# Side-chain changes in an antibody Fv modelled against a class I SAM-dependent methyltransferase

Methyltransferase target: MTDDRERWNEKYSSDDQFELPEDPIPELERRIDTLPDGRALDVATGTGRNAICLATQGYDVEAVDVSDEALERARRWADERDADVEWIRADLTDPDSGFDLEADAYDLITVSFFAALDLLPDLKEALAPGGVLVYEHHLRSSEPVEIGPSSDRHRYRSNDLLRACLDLTILTYEERRCAVNDGTAAVMTLVARNSSGGAQSYPDLSRERT

Starting Fv: VH: QVQLQESGPGLVAPSQSLSITCTVSGFSLSSRLVNWVRQPPGKGLEWLGMINGLGGTHYNSALKSRLSISKDNSKSQVFLKMNSLHTDDTARYYCARKEHIAMGYWGQGTTLTVSS VL: DIVLTQSPASLSASVGETVTITCRASGNIGDKLAWYQQKQGKSPQLLVYYASSLADGVPSRFSGSGSGTQYSLKINSLQPDDFGSYYCQHGTNRTGTFGGGTKLEIK

The two are predicted to dock like this:
């Protein structure tokens, strides 16, 4: 909907905090060496924190957002780092946006803190055989949390994402509370693989010497 | 304009070590991936290894015990080091920058001869 | 490790002919295959990436195809400048395995 585009543009254009590069999400950083290599899509990339990390690791990266302001900041940060990302402005929920997801196109799809349940069927079709989806988002919480959306309509219920992805191989699903600076967040993480084509591979966290 | 240029010792005795330098221009090593490839005389291309923008390395498993790749971002240089040389290591050595999942930009290569 | 088997190892053809070179992967690599041309005494040059996408400046008489484990490079209407060696490669951000090569010679 166009309302989301306008809301995100206002957020990115007025907040000085968006001038600084952000680190990639910890789940991506921790797993990166064991995730499939090749072609990556970062959905709702924002200022590009995941996309830039993936490009620096050598992924062939496409990054999609509806917000012109976010993409302008992301391009600037990528240019400063000489990171090679294909930045795409599109609303993936709008069939007239001019950007369609091709089947079997990506070895890795990342979604961070963006409610994309309606988009999931298309994202799952876009996973190549052996491809992995890494999705992290905010949960609804019966106890107060300080971090994340103020409205529950932008948060998932327990198991919502898990149930939506049971046609994939679930490698990790976790719901947890996190301490973030002076607050708490309620989040979920899903890592799931398209096991078509007979491949059986799992992220191996032991390579990080835990 | 993207350029890569290899430089090395040319001739090295068996059992010694090799160090070849790839000097790059037109891009930043802090965010781009560089491969090393060799070609023995009259033979095909052999991938040796790579270094990514964050300094992560991956090697040809058959040669991994003898290879080391490192870089100095401030000098725009990538280094290939190979230990325990023997005459079968005689080859032309290339560095190449990754483009998509392929190698779009190549240096001219430098020849290493391993001989007594 | 993925192994690439390239055939034929050598091929003789005349100017104007159409030739096809094949590459077989030991496991499914999807579209992560590239083709290179190497003329005698020169560095390799990228022809095709993602199995079928032509690199900038490559003539349209070159075409790549295939997926999964079977791939082909087709050269229509051979020109004198096309003779040399051709390599397939499985490239990722963690590996770069080459096929054994195909030498294309003037008949």
């Amino acid at each position: 909907m166009t309302d989301d585009r306008e809301r995100w543009n206002e957020k990115y254009s007025s907040d000085d905090q968006f001038e600084l590069p952000e680190d990639p999400i910890p789940e991506l950083e921790r797993r990166i060496d064991t995730l499939p290599d090749g072609r990556a899509l970062d959905v709702a990339t924002g200022t590009g924190r995941n996309a830039i990390c993936l490009a620096t690791q050598g992924y062939d990266v496409e990054a999609v957002d509806v917000s012109d302001e976010a993409l302008e900041r992301a391009r600037r940060w990528a240019d400063e780092r000489d990171a090679d990302v294909e930045w795409i402005r599109a609303d993936l929920t709008d069939p007239d946006s001019g950007f369609d997801l091709e089947a079997d196109a990506y070895d890795l799809i990342t979604v961070s803190f963006f409610a994309a349940l309606d988009l999931l069927p298309d994202l799952k079709e876009a996973l190549a055989p052996g491809g992995v989806l890494v999705y992290e988002h905010h949960l609804r919480s019966s106890e107060p949390v300080e971090i994340g959306p103020s409205s529950d309509r932008h948060r998932y219920r327990s198991n919502d994402l898990l149930r939506a992805c049971l046609d994939l191989t679930i490698l990790t699903y976790e719901e947890r509370r996190c301490a973030v600076n002076d607050g708490t967040a309620a989040v979920m993480t899903l890592v799931a693989r398209n096991s078509s084509g007979g491949a059986q591979s799992y992220p191996d966290l032991s390579r990080e010497r835990t | 304009q993207v350029q890569l240029q290899e430089s090395g010792p040319g001739l090295v005795a068996p059992s010694q070590s090799l160090s070849i330098t790839c000097t790059v221009s037109g891009f930043s090593l802090s965010s781009r991936l560089v491969n090393w490839v060799r070609q023995p005389p009259g033979k095909g291309l052999e991938w040796l290894g790579m270094i990514n923008g964050l300094g992560g390395t991956h090697y040809n498993s058959a040669l991994k015990s003898r290879l080391s790749i490192s870089k100095d971002n401030s000098k725009s240089q990538v280094f290939l080091k190979m230990n325990s040389l023997h005459t079968d290591d005689t080859a032309r050595y290339y560095c190449a920058r990754k483009e998509h999942i392929a190698m779009g930009y190549w240096g001219q290569g430098t020849t290493l001869t391993v001989s007594s | 490790d993925i192994v690439l088997t390239q055939s034929p190892a050598s091929l003789s053809a005349s100017v104007g002919e159409t030739v096809t070179i094949t590459c077989r992967a030991s496991g499914n690599i999807g579209d992560k295959l590239a083709w290179y041309q190497q003329k005698q005494g020169k560095s390799p040059q990228l022809l095709v990436y993602y199995a079928s996408s032509l690199a900038d400046g490559v003539p349209s008489r070159f075409s790549g195809s295939g997926s999964g484990t079977q791939y082909s490079l087709k050269i229509n209407s051979l020109q004198p400048d096309d003779f040399g060696s051709y390599y397939c490669q499985h490239g990722t951000n963690r590996t770069g395995t080459f096929g054994g090569g195909t030498k294309l010679e003037i008949k």

The target site spans residues I32–R39, T56–D60 and D79–D84, plus D107, and is rich in aspartates and exposed backbone. All structures and outcomes here come from computation, not measurement. Numbering runs sequentially along each chain, and each round is compared with the baseline, the best design so far.

## Around the target's D37 loop

Round 1 combines heavy-chain G53S and I101D. The glycine makes a backbone hydrogen bond with target T56, and the isoleucine rests on target G38. The variant ranks far worse and has no reliable pose. Crowding at T56 or added acid near an acidic surface could be responsible.

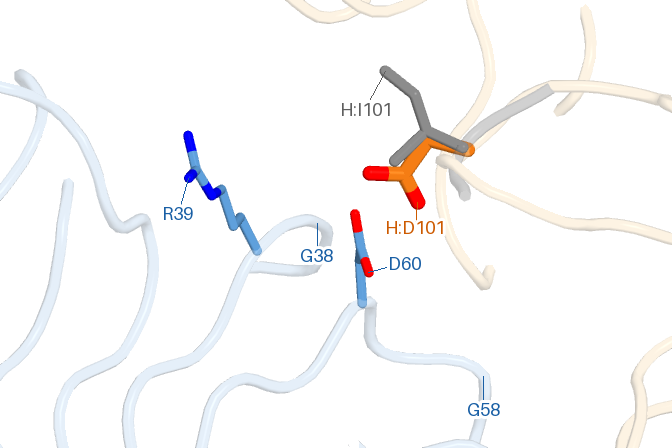
Heavy-chain I101D, laid onto the baseline pose near target G38, R39, G58 and D60, with the old side chain gray, the new one orange and target residues blue. Throughout, dashed lines are the polar contacts of just the one model drawn; the text goes by what most predictions agree on, which may be fewer bonds.

Round 2 tests light-chain R94L. The arginine hydrogen-bonds to the backbone of target I32 and L35 and lies against D33 and D37. The change is predicted to destabilize the complex. Leucine retains only the D33 contact, probably because it cannot donate side-chain hydrogen bonds.

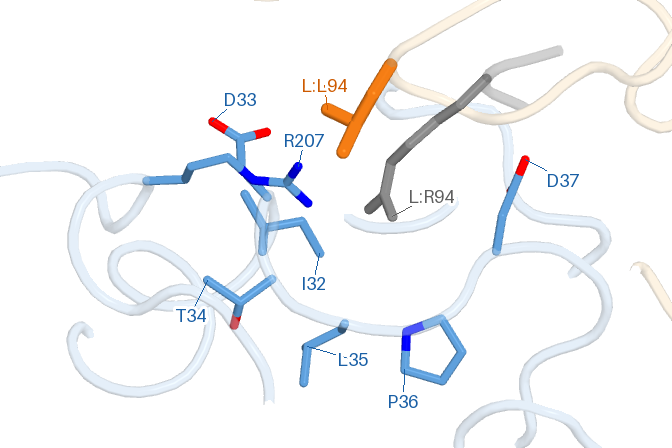
Light-chain R94L beside target residues I32 through D37.

In round 3, light-chain T92S alters a residue that touches and hydrogen-bonds to target D37. This is computed to be favorable and enters the baseline. Serine keeps the bond, suggesting that the hydroxyl matters and the methyl group is dispensable.

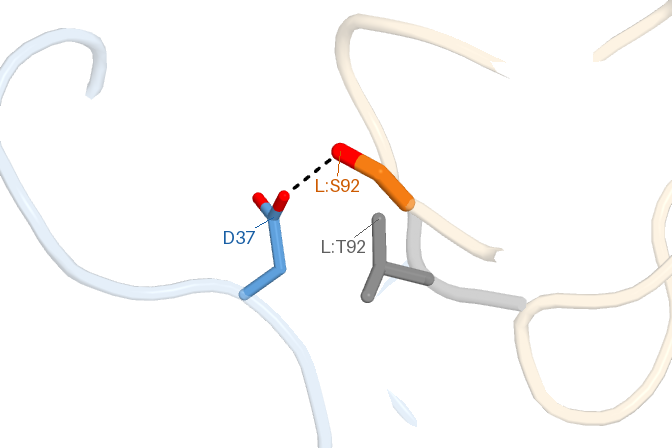
Light-chain T92S beside target D37.

## CDR-H1 and the CDR3 loops

Round 4 joins heavy-chain S31T and R32H with light-chain N93I. The serine bonds to the backbone of target R81 and D82, the arginine pairs with D82, and the asparagine contacts D37 and G58. The trio is predicted to be beneficial and is carried forward. Threonine adds packing against target R81, histidine hydrogen-bonds to D84, and isoleucine reaches Y59 while keeping a backbone bond to D37. Broader packing may help, but no single change can be credited.

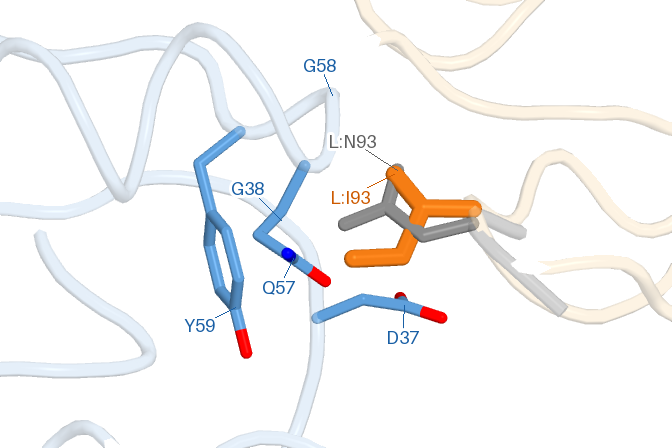
Light-chain N93I among target D37, G38, Q57, G58 and Y59.

Round 5 pairs heavy-chain T31S and I101A, at residues touching target R81–A83 and G38, respectively. The design ranks worse. Serine loses the R81 packing and D82 bond, while alanine leaves G38 and only grazes D60. Either loss could contribute.

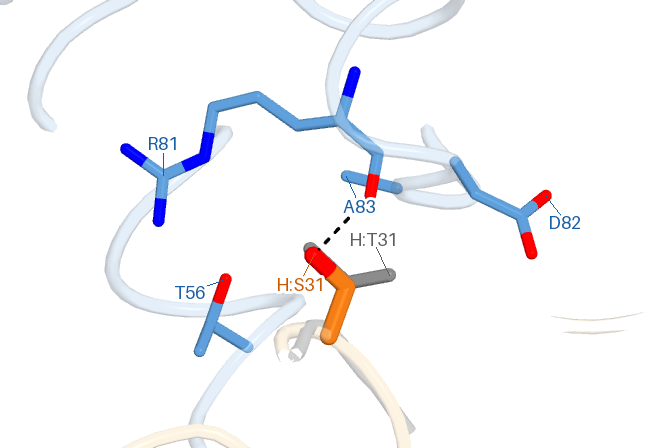
Heavy-chain T31S near target T56 and R81–A83.

## The target's R39 and D60 strands and their flanks

Round 6 makes heavy-chain S28T with light-chain Y50L and R94I. The serine contacts target D82, and the tyrosine covers G38, R39 and D60, hydrogen-bonding to the last. The arginine now also bonds to target D37 and Y59. The combination is computed to be strongly unfavorable, with no dependable pose. Removing two polar anchors is a plausible cause.

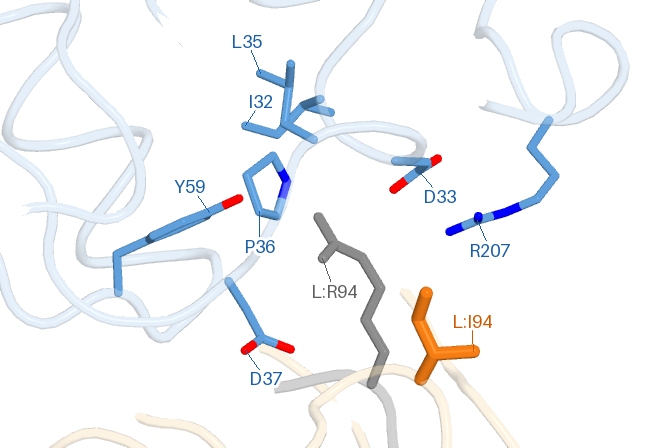
Light-chain R94I, laid onto the baseline pose near target I32, L35, D37 and Y59.

Round 7 changes only that tyrosine, with light-chain Y50V. The variant ranks far worse, and its placement is uncertain. Valine presumably cannot replace either the ring's broad contact or the bond to target D60.

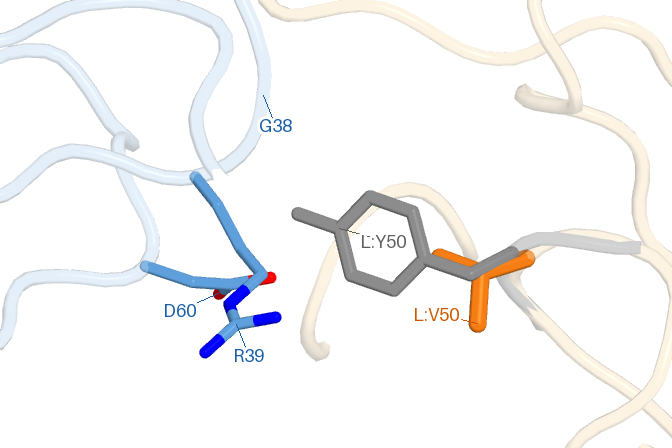
Light-chain Y50V near target G38, R39 and D60.

Round 8 introduces heavy-chain H32K and N52R. The histidine contacts target D82 and D84, and the asparagine bonds to Q57. The pair is predicted to be strongly deleterious, although lysine forms salt bridges with both aspartates and arginine forms one with D33. The arginine also approaches target R209, and the backbone bond from heavy-chain G53 to target T56 disappears. These costs may outweigh the new charge pairs.

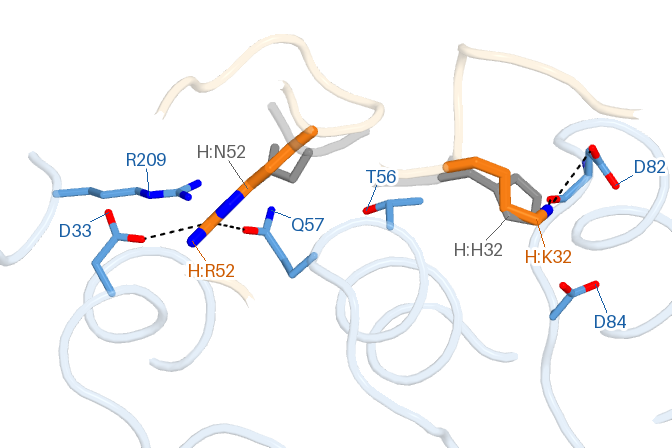
Heavy-chain H32K and N52R with target D33, T56, Q57, D82, D84 and R209.

In round 9, light-chain D31E and G91Y replace a salt-bridge partner of target R39 and a glycine that just brushes D37. The result is computed to be highly unfavorable. No trustworthy pose emerges, so contacts offer no explanation, though tyrosine may be too large here.

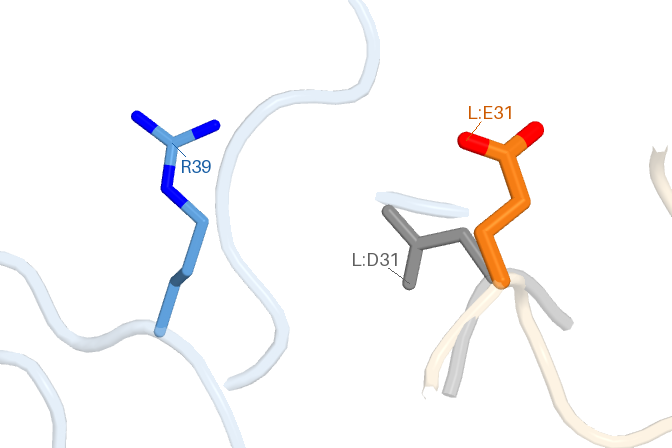
Light-chain D31E near target R39.

## CDR-L3 and the target's I32–D37 segment

Round 10 combines heavy-chain L54S with light-chain D31Y and I93R. The old residues touch target T56, R39 and the D37/G58/Y59 patch, respectively. The set is predicted to destabilize the complex substantially. Serine bonds to target Q57, but tyrosine finds no stable partner. The new arginine pairs with target D37 and bonds to the I32 and L35 backbone, while light-chain R94 loses its I32 bond. Competition between the arginines or loss of the R39 salt bridge may be responsible.

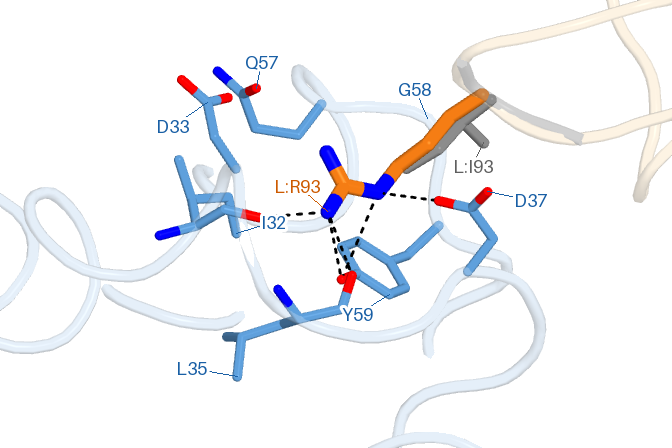
Light-chain I93R near target I32, L35, D37 and Y59.

Round 11 tries light-chain R94K, replacing the arginine that bonds to target I32, L35, D37 and Y59. The change is predicted to be neutral and is not adopted. Lysine bonds to the backbone of target D33 and L35. Set beside the leucine result, this suggests that a cationic backbone-bonding group matters more than the D37 salt bridge.

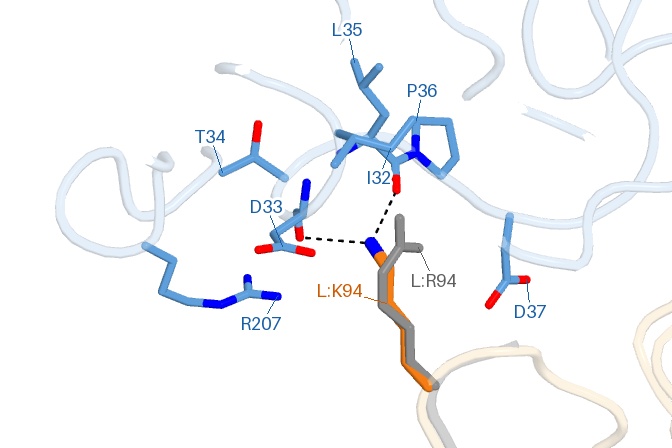
Light-chain R94K beside target residues I32 through D37.

## The target's E80–A83 turn and the central strands

Round 12 makes heavy-chain S28K and T31G, where serine contacts target D82 and threonine contacts R81–A83. The pair is predicted to stabilize the complex and joins the baseline. Lysine adds a bond to the backbone of target E80, while glycine and neighbouring heavy-chain S30 bond to that of R81. The loop may sit closer, though the two contributions cannot be separated.

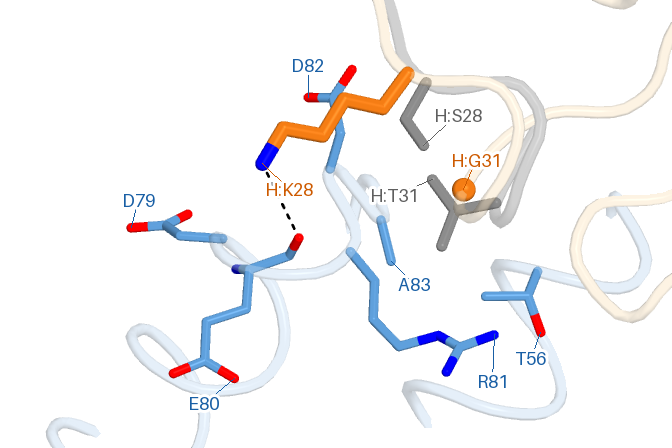
Heavy-chain S28K and T31G near target T56 and D79–A83.

Round 13 combines heavy-chain F27A and N52A with light-chain Y50R. The phenylalanine skims target D82, the asparagine bonds to Q57, and the tyrosine covers G38, R39 and D60. The design ranks far worse. The Q57 bond is lost, and arginine pairs with target D60 but sits near R39, which loses its salt bridge to light-chain D31. Charge repulsion may contribute.

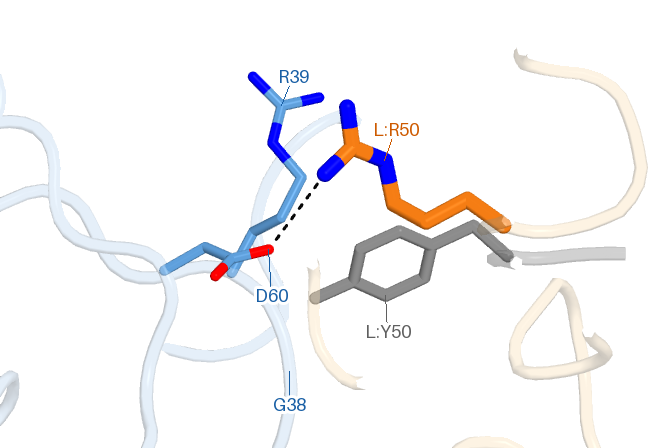
Light-chain Y50R with target G38, R39 and D60.

Round 14 tests heavy-chain G31L, at the glycine whose backbone bonds to target R81. This is computed to be unfavorable. Leucine touches target A83, but the R81 bond vanishes, as do backbone bonds involving heavy-chain K28 and S30. Its bulk probably displaces the loop.

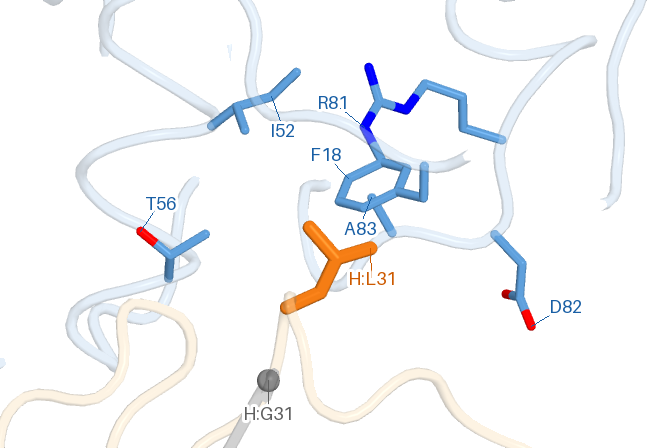
Heavy-chain G31L near target F18, I52, T56 and R81–A83.

Round 15 brings together heavy-chain I101H and light-chain Y50W and R94F. The old residues contact target D37/G38, G38/R39/D60 and the I32–D37 segment, respectively. The trio is predicted to be markedly deleterious. Histidine bonds to the target G38 backbone and tryptophan keeps a D60 bond, but phenylalanine merely lies against D33 and D37. Losing the arginine's hydrogen bonds, along with the salt bridge to target R39, may explain the decline.

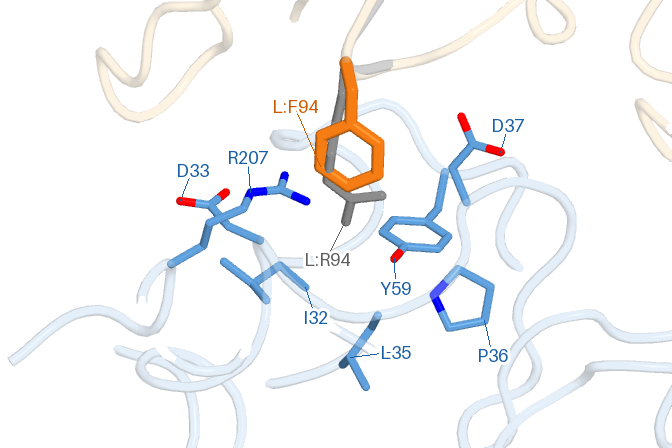
Light-chain R94F near target I32, D33, L35, D37 and Y59.

## The CDR3 loops at target D37 and D60

Round 16 pairs heavy-chain H100K with light-chain I93Y. The histidine makes slight contact with target D60, while the isoleucine bonds through its backbone to D37 and touches Q57–Y59. The variant ranks worse. Lysine meets D60 without a salt bridge, and tyrosine loses the D37 bond and Q57 contact, perhaps because its ring fits poorly.

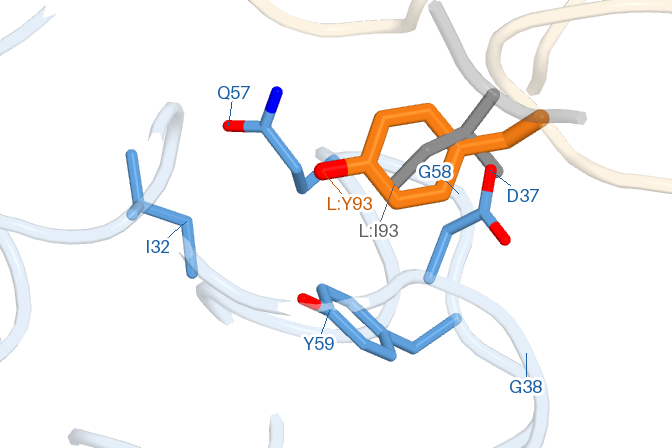
Light-chain I93Y among target D37, G38 and Q57–Y59.

Round 17 makes light-chain S92D, replacing a hydrogen-bond partner of target D37. The change is predicted to be deleterious. The bond gives way to two neighbouring carboxylates, which probably repel.

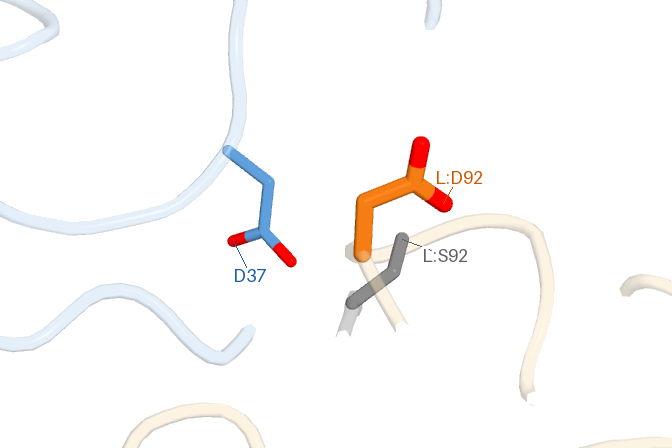
Light-chain S92D beside target D37.

## What the target wants from a binder

The best design is the round 12 baseline, carrying heavy-chain S28K, S31G and R32H and light-chain T92S and N93I. It ranks far better than the start, with a confidently modelled interface.

Final Fv: VH: QVQLQESGPGLVAPSQSLSITCTVSGFKLSGHLVNWVRQPPGKGLEWLGMINGLGGTHYNSALKSRLSISKDNSKSQVFLKMNSLHTDDTARYYCARKEHIAMGYWGQGTTLTVSS VL: DIVLTQSPASLSASVGETVTITCRASGNIGDKLAWYQQKQGKSPQLLVYYASSLADGVPSRFSGSGSGTQYSLKINSLQPDDFGSYYCQHGSIRTGTFGGGTKLEIK

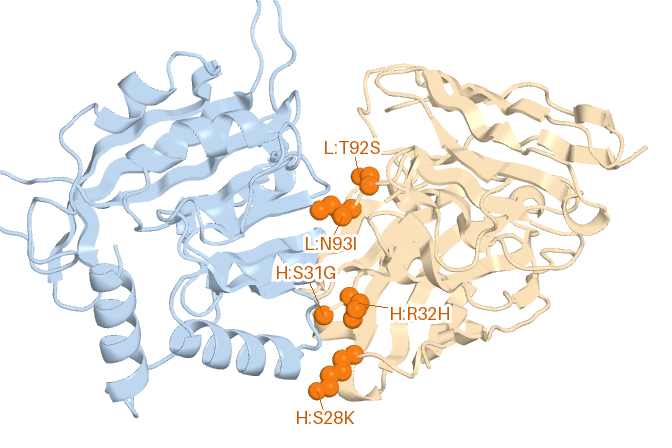
The final complex, with the target pale blue, the binder pale orange and side chains that differ from the start as orange spheres.

On the light chain, the predictions favor arginine or lysine at 94 to bond with the target backbone around L35, serine at 92 facing target D37, and tyrosine at 50 across target G38, R39 and D60. With less certainty, because they were changed only in combinations, they favor isoleucine at 93 and aspartate at 31, opposite target R39.

On the heavy chain, they favor glycine over leucine at 31, accompanied by K28 and H32 along the target's E80–D82 backbone. Heavy-chain N52, G53 and I101 persist against target Q57, T56 and G38, though none was tested alone.

The predictions disfavor nonpolar replacements at light-chain 94, valine at light-chain 50, an acid beside target D37 and bulk at heavy-chain 31. Despite the site's acidity, extra salt bridges do not ensure a better predicted complex, and preserving backbone hydrogen bonds appears the safer guide.